# Antibody Fv replacements against acyl carrier protein

The target is acyl carrier protein from Gammaproteobacteria: MAHTKQEILDHINGVLVDLFEIEEEKLVPEAKLYDDLDIDSIDTIDLLIELKKFVGRDIDADAFIDARTIGEVADVIHKM

The starting Fv (numbered sequentially along each chain, H: for heavy and L: for light, with target residues unprefixed): VH: EVQLVESGGGLVQPGGSLRLSCAASGFTFSNFTMSWVRQAPGKGLEWVSLIGLTGSAIYYADSVKGRFTISRDNSKNTLYLQMNSLRAEDTAVYYCAREQRYRGGTGFDVWGQGTLVTVSS VL: DIQMTQSPSSLSASVGDRVTITCQASQDIGDRLNWYQQKPGKAPKLLIYDATSLQTGVPSRFSGSGSGTDFTFTISSLQPEDIATYYCQQNKGGTGTFGQGTKVEIK

Here is the predicted structure of the unmutated complex.
């Protein structure tokens, strides 16, 4: 199922608020997951699980190897 | 304690093959991108290869493409480098290194002590 | 491969001096540049990642700046334990090309 970039961003931000308790004011596309949002390796696994549910198919974690920010994660998903 | 330990170095003739291993401990190996970096005696650092968490993303330096193969076994917490068609210029200490790139941080934050590969007639 | 040109190749300075090392990338790498310290016989140690971010446990006298193609690494007040070779490394797109290194010595 195709999603717009904005739909993808909204979903990621929702997960970050709901599961990781990230303050909504920090959720800008340029925010770095580790440096700005304190997303660690365990949080990354949980985020990938939620992204797989959203996309509706199996996603290889290596698809995100060059993604550091919310916007870059969204870009990877958008190009799928 | 987070630790990387390389092994498998030694003396080999030009045209020969060698397989390096890197044993990881003290962290969840499957959550990290891994690289090999080498350093010829008296020379600078040269990045060799990088492998993603699942082994689907793989990158090589131009100097080793077609000759070296990086792989990982997440069930054994081990990184590998298969080196074929070795040349004298491959002589170096080979380091195993861990990277956090996936999580919005980069750089090789954990290194092993290195293993020496000597390619000589 | 992206080429990294590091300058100078060596320098000698006194304890307390400000030390500056530069690194230039052959193409725009954004902020995907790291700095390492290597002492003789030891593995490298990460000091700065993503151009400006200080690695945990690294003294604040070390800093990095720049983006795009031109980057600077600074030791604000050189200490005896800072004798080492320093390397920049680009990290865009899964490759990890290093500069040739800068050897730092104490006068």
């Amino acid at each position: 199922m195709a999603h717009t970039k904005q739909e993808i961003l909204d979903h990621i931000n929702g997960v970050l608020v709901d599961l990781f308790e990230i303050e909504e004011e920090k959720l800008v596309p340029e925010a770095k997951l580790y440096d700005d949002l304190d997303i660690d390796s365990i949080d990354t696994i949980d985020l990938l699980i939620e992204l797989k549910k959203f996309v509706g198919r199996d996603i290889d974690a290596d698809a995100f190897i060059d993604a550091r920010t919310i916007g870059e994660v969204a870009d990877v998903i958008h190009k799928m | 304690e987070v630790q990387l330990v390389e092994s498998g170095g030694g003396l080999v003739q030009p045209g020969g093959s060698l397989r390096l291993s890197c044993a990881a401990s003290g962290f969840t190996f499957s959550n990290f991108t891994m690289s090999w970096v080498r350093q010829a005696p008296g020379k600078g650092l040269e990045w060799v290869s990088l492998i993603g968490l699942t082994g689907s993303a793989i990158y090589y330096a131009d100097s080793v493409k077609g000759r070296f193969t990086i792989s990982r076994d997440n069930s054994k917490n081990t990184l590998y480098l298969q080196m074929n068609s070795l040349r004298a210029e491959d002589t170096a200490v080979y380091y195993c290194a861990r990277e956090q790139r996936y999580r919005g941080g980069t750089g090789f934050d954990v290194w092993g002590q290195g293993t020496l590969v000597t390619v000589s007639s | 491969d992206i080429q990294m040109t590091q300058s100078p190749s060596s320098l000698s300075a006194s304890v307390g001096d400000r030390v500056t090392i530069t690194c230039q990338a052959s193409q725009d790498i954004g902020d995907r540049l790291n700095w390492y310290q290597q002492k003789p016989g030891k593995a490298p140690k990460l000091l700065i990642y993503d151009a400006t971010s200080l690695q945990t446990g690294v003294p604040s006298r070390f800093s990095g700046s720049g983006s795009g193609t031109d980057f600077t690494f600074t030791i604000s007040s050189l200490q005896p334990e800072d004798i080492a070779t320093y390397y920049c490394q680009q990290n865009k797109g899964g490759t990890g090309t290093f500069g040739q290194g800068t050897k730092v010595e104490i006068k």

Every statement about binding is a prediction from a modelled interface, with structures and outcomes alike computed rather than measured.

## L:R32→Y

Tyrosine replaces L:R32 in CDR-L1. The arginine forms salt bridges with D66 and E72, hydrogen-bonds to the D66 backbone and lies against the like-charged R68.

Predicted binding is reduced, so the starting Fv remains the working design. The variant has no reliable pose. Tyrosine cannot form the salt bridges, and probably nothing here makes up for them.

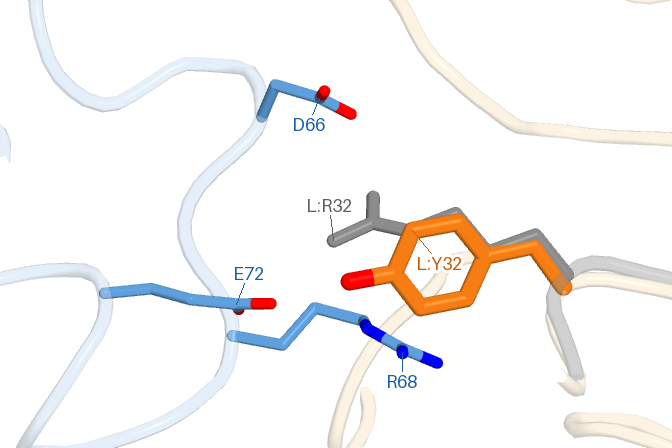
L:R32→Y is overlaid on the earlier pose near D66, R68 and E72, with the old side chain gray, the new one orange and target residues blue. Dashes in these pictures mark polar contacts in a single prediction; the discussion ignores those that don't recur across predictions.

## H:R101→D + H:G104→K

Both replacements fall in CDR-H3, where H:R101 rests on I65 and H:G104 only grazes Y34, A67 and R68.

Predicted binding is essentially unchanged, and the pair is not kept. H:D101 makes no lasting contact, while H:K104 lies against Y34. H:Y102 gains contact with I65, and H:R103 with L33 and the D40 backbone, but L:Y49 loses its hydrogen bond to D35. Gains and losses may cancel.

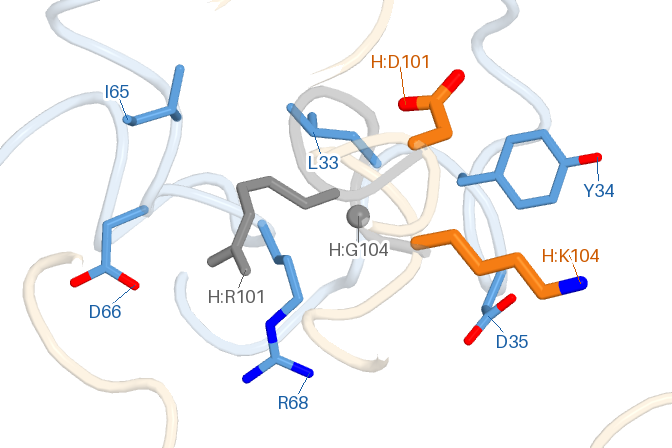
H:R101→D + H:G104→K is shown with L33, Y34, D35, I65, D66 and R68.

## H:R103→K

This CDR-H3 replacement keeps the positive charge of H:R103, which leans on Y34.

The modelled interface holds about level, and the working design keeps arginine. Lysine only brushes Y34, suggesting that this contact contributes little.

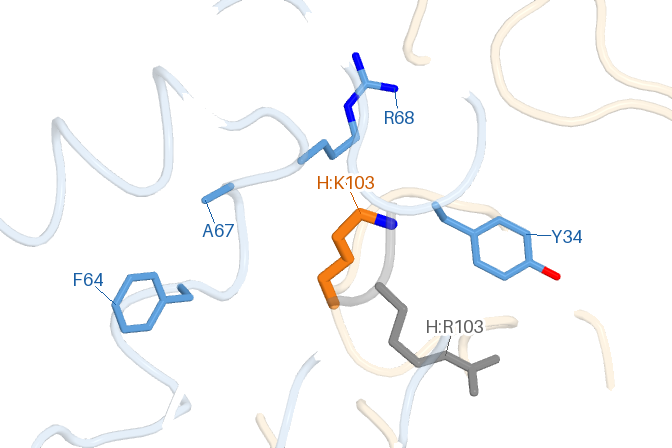
H:R103→K appears with Y34, F64, A67 and R68, the old binder overlaid on the new pose.

## L:D31→N

L:D31 in CDR-L1 forms salt bridges with K32 and R68. Asparagine has nearly the same shape but no charge.

The variant is expected to be a much weaker binder and is dropped. It cannot be placed with confidence, but so large an effect from so similar a side chain points to the charge.

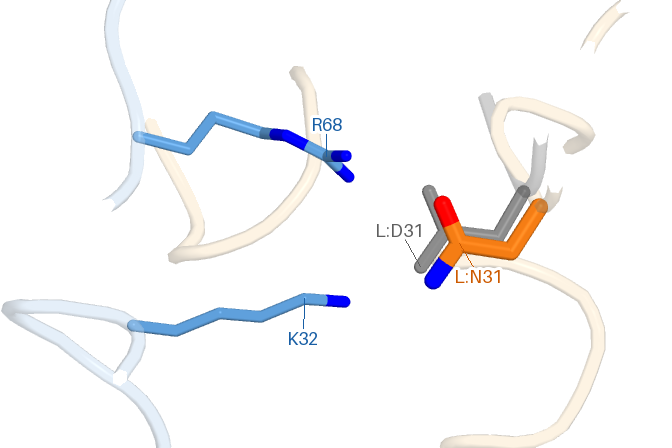
L:D31→N is overlaid on the earlier pose beside K32 and R68.

## L:D50→N

The same acid-to-amide replacement is made in CDR-L2, where L:D50 pairs with K32 and R68 and sits near the acidic D35.

Predicted binding is sharply reduced, and aspartate stays. No dependable pose emerges. Attraction to the basic residues probably outweighs any repulsion from D35.

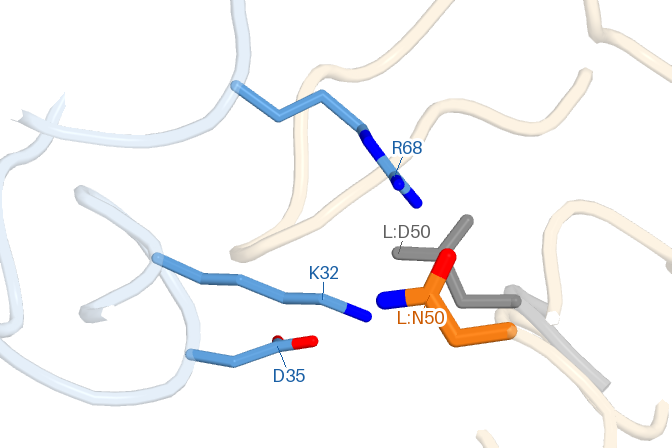
L:D50→N is set on the earlier pose with K32, D35 and R68.

## L:R32→Q

Neutral, polar glutamine replaces the arginine that pairs with D66 and E72.

The modelled interface deteriorates, leaving the working design as it is. The new contacts are uncertain. With both glutamine and tyrosine falling short, the salt bridges seem useful in the starting interface.

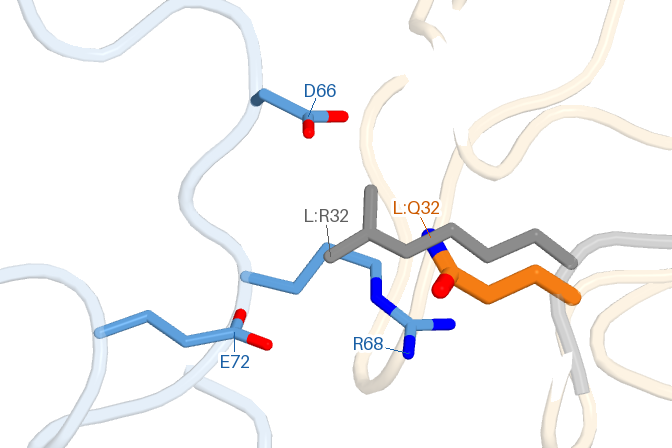
L:R32→Q is overlaid on the earlier pose near D66, R68 and E72.

## H:A57→E

H:A57 in CDR-H2 nestles against D62 and I65, and its backbone hydrogen-bonds to D62. Glutamate adds length and negative charge.

A far weaker binder is expected, so alanine is retained. There is no trustworthy pose, but a larger, acidic side chain would plausibly repel D62 and crowd the loop that holds it.

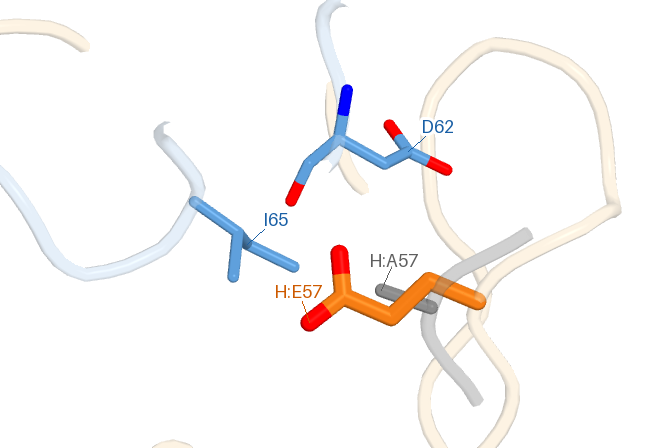
H:A57→E is placed on the earlier pose beside D62 and I65.

## H:G52→V

Branched valine replaces H:G52, a CDR-H2 residue in only glancing contact with D62 and I65.

Predicted binding is greatly reduced, and the variant is set aside without a settled pose. Direct contacts do not explain the loss. Glycine may permit the tight turn that directs the backbone of H:L53 through H:A57 toward D62.

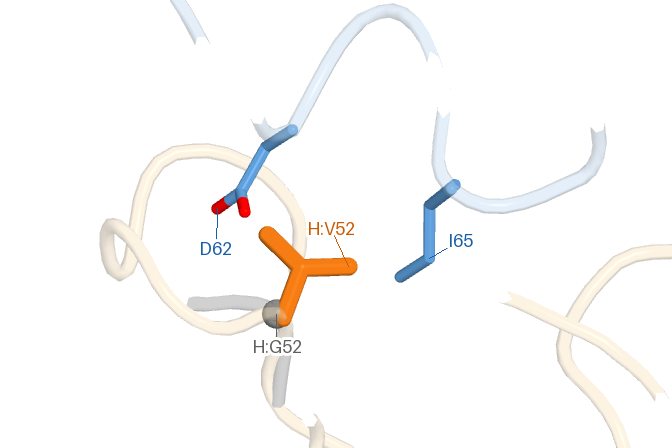
H:G52→V is overlaid on the earlier pose with D62 and I65.

## H:N31→V

In CDR-H1, polar H:N31 rests against S41. Valine is similar in size but hydrophobic.

The modelled interface improves, and this variant becomes the working design. H:V31 keeps the S41 contact and also reaches I45. Covering that nonpolar side chain on a target helix is the likely benefit.

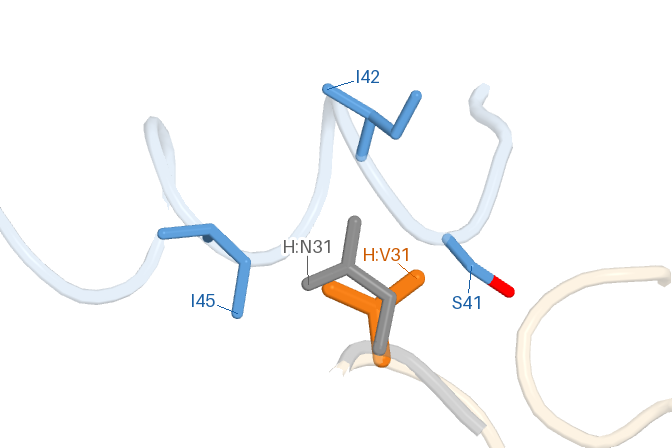
H:N31→V is shown with S41, I42 and I45.

## H:R101→F + L:R32→Y

Aromatic rings replace arginines in CDR-H3 and CDR-L1. In the working design, H:R101 touches I65 and now forms a salt bridge with D66, while L:R32 pairs with D66 and E72 and lies against R68.

The variant is expected to be a stronger binder, and both replacements are carried forward. H:F101 settles against S41, T44, L48, A61 and F64, with a backbone hydrogen bond to S41, and L:Y32 rests on R68. Elsewhere, the H:V31 backbone bonds to S41, H:A57 meets I65 and H:Q100 meets Y34. H:R103 leaves Y34, and the L:G93 backbone loses its bond to D66.

Phenylalanine appears to suit this largely nonpolar patch, and tyrosine removes a like charge beside R68. Since L:R32→Y alone reduces predicted binding in the starting Fv, its effect may depend on the rearranged interface. H:R101→F is not tested alone, so the gain belongs to the pair.

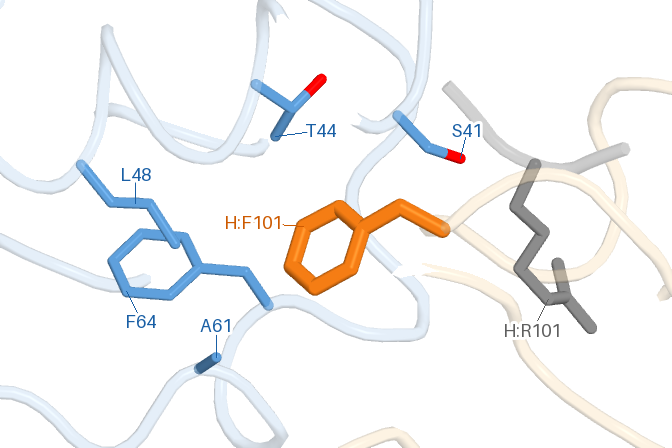
H:R101→F appears with S41, T44, L48, A61 and F64, the old binder overlaid on the new pose.

## H:G52→N

H:G52 still only skims D62 and I65. Its replacement, asparagine, is polar and can adopt some of the backbone shapes typical of glycine.

The modelled interface deteriorates severely, and glycine stays. No clear pose results. Because polar and nonpolar side chains fare alike, limited space or loop geometry is the likelier cause.

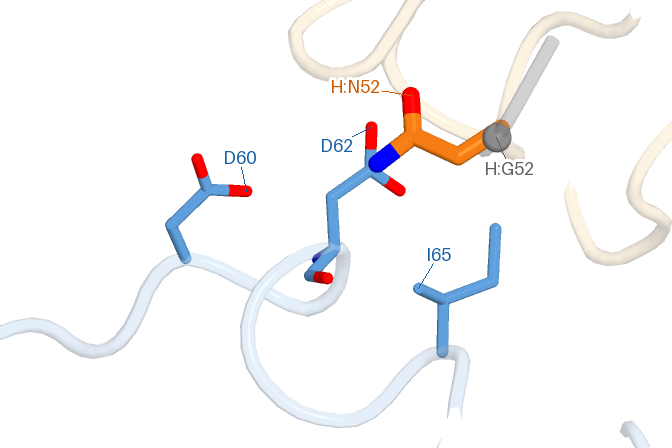
H:G52→N is set on the earlier pose near D60, D62 and I65.

## H:G52→P

Proline, which restricts the backbone and lacks an amide hydrogen, replaces the same glycine at the edge of D62 and I65.

Predicted binding is again much reduced, and the variant is discarded. Its placement is uncertain, but the result fits a loop that needs glycine's small size or flexibility.

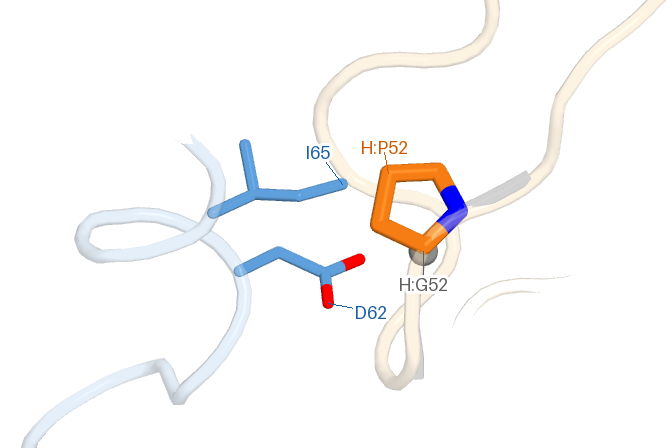
H:G52→P is overlaid on the earlier pose beside D62 and I65.

## L:S53→N

L:S53 in CDR-L2 hydrogen-bonds to D35 in the working design. Asparagine exchanges its hydroxyl for a longer amide.

Predicted binding is improved, and the replacement joins the working design. L:N53 itself hardly reaches D35. Instead, L:D50 moves against D35, L:Y32 meets K32, and the H:R103 backbone bonds to R68. R68 in turn loses its salt bridge with L:D50 and its bond to the H:G104 backbone. Asparagine's own contacts do not explain the gain, which may come from these shifts.

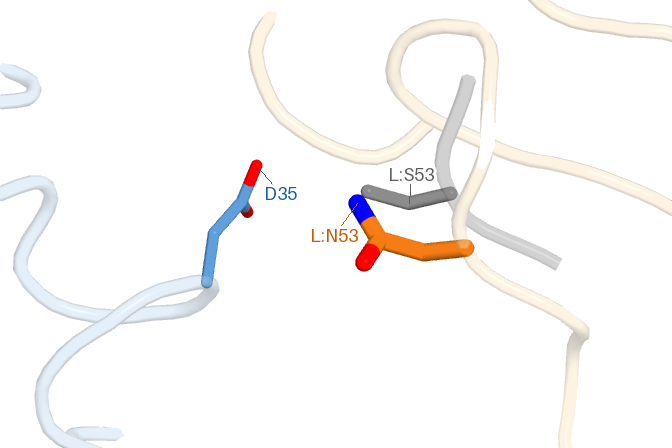
L:S53→N is shown beside D35.

## H:R103→G + H:G107→A

This CDR-H3 variant removes a long side chain and adds a methyl group further along. H:R103 now forms a salt bridge with D66 and lies on I65, while its backbone bonds to R68 and the I65 backbone. H:G107 has no persistent target contact.

A weaker binder is expected, and neither replacement is kept. H:G103 makes only a backbone hydrogen bond with A67, and H:A107 does not engage the target. H:Q100 gains a bond to Y34 and H:F101 reaches L33 and Y34, but H:V31 and H:Q100 lose their hydrogen bonds to S41. Losing the arginine's contacts could be responsible, though either replacement might reshape the loop.

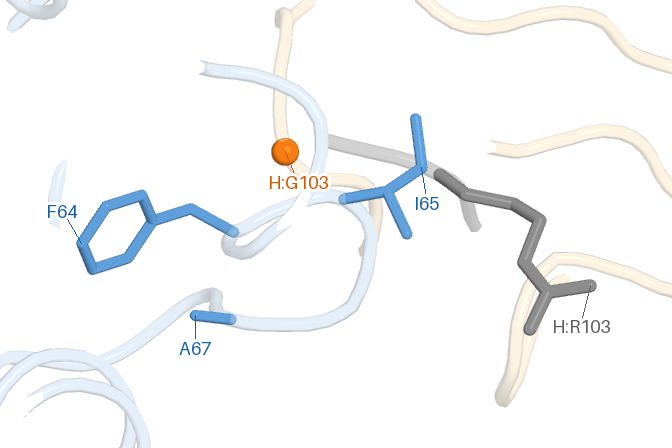
H:R103→G appears with F64, I65 and A67, the old binder overlaid on the new pose.

## H:G104→Y

A bulky tyrosine replaces H:G104 in CDR-H3, which now makes only faint contact with R68.

The modelled interface deteriorates, so the working design stands. H:Y104 lies against I65 and D66, L:D50 regains its salt bridge with R68, and L:N53 bonds to D35. However, K32 loses both L:Y32 and its salt bridge with L:D50, and the H:R103 backbone releases R68. Lysine is tolerated here in the earlier paired variant, so the cost probably reflects these displaced contacts more than a strict need for glycine.

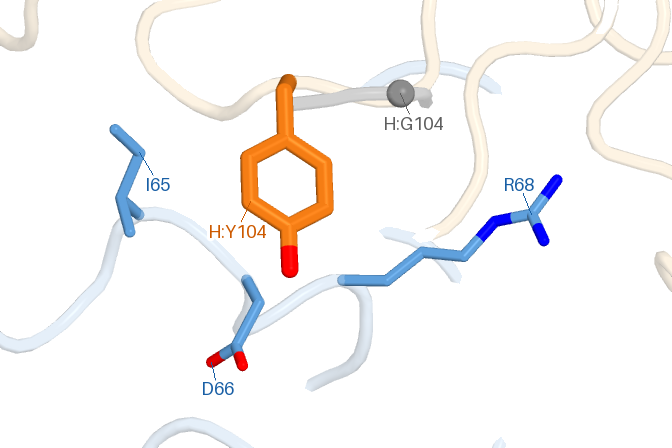
H:G104→Y is shown with I65, D66 and R68.

## The design with H:N31→V + H:R101→F + L:R32→Y + L:S53→N

The best design overall carries these four replacements. It has a confidently modelled interface and is expected to be a much stronger binder than the starting Fv.

Its sequence is: VH: EVQLVESGGGLVQPGGSLRLSCAASGFTFSVFTMSWVRQAPGKGLEWVSLIGLTGSAIYYADSVKGRFTISRDNSKNTLYLQMNSLRAEDTAVYYCAREQFYRGGTGFDVWGQGTLVTVSS VL: DIQMTQSPSSLSASVGDRVTITCQASQDIGDYLNWYQQKPGKAPKLLIYDATNLQTGVPSRFSGSGSGTDFTFTISSLQPEDIATYYCQQNKGGTGTFGQGTKVEIK

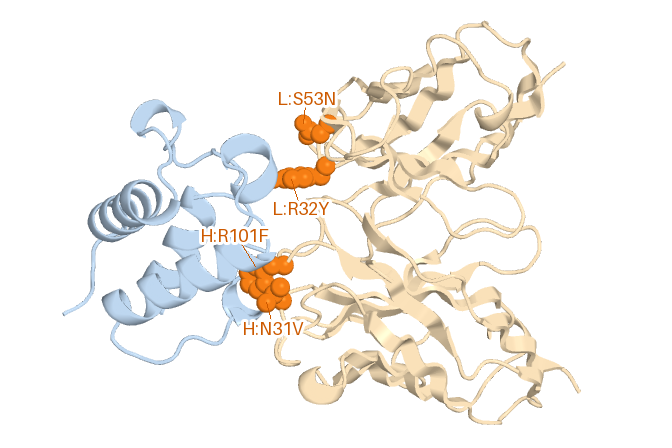
The whole final complex is shown with the target pale blue, the binder pale orange and the side chains that differ from the start as orange spheres.

## What this target wants from a binder

The predictions favor hydrophobic side chains against the target's helices: valine at H:31 beside S41 and I45, and phenylalanine at H:101 against S41, T44, A61 and F64. The evidence for that phenylalanine comes only in partnership with L:Y32, which ends up against K32 and R68.

They also favor acids at L:31 and L:50, both paired with K32 in the final model, and a compact CDR-H2 whose backbone cradles D62, with glycine at H:52 and alanine at H:57. H:T54 and H:S56 bond to D60, and H:Q100, H:Y102 and L:Y49 gather around Y34, though no variant tests these positions. Arginine at H:103 appears worth keeping for its contacts with I65 and D66.

The largest predicted losses come from neutralizing either light-chain acid, replacing H:G52 or putting glutamate at H:57. The models also disfavor tyrosine at H:104, H:R103→G + H:G107→A, and removing the L:R32 charge on its own.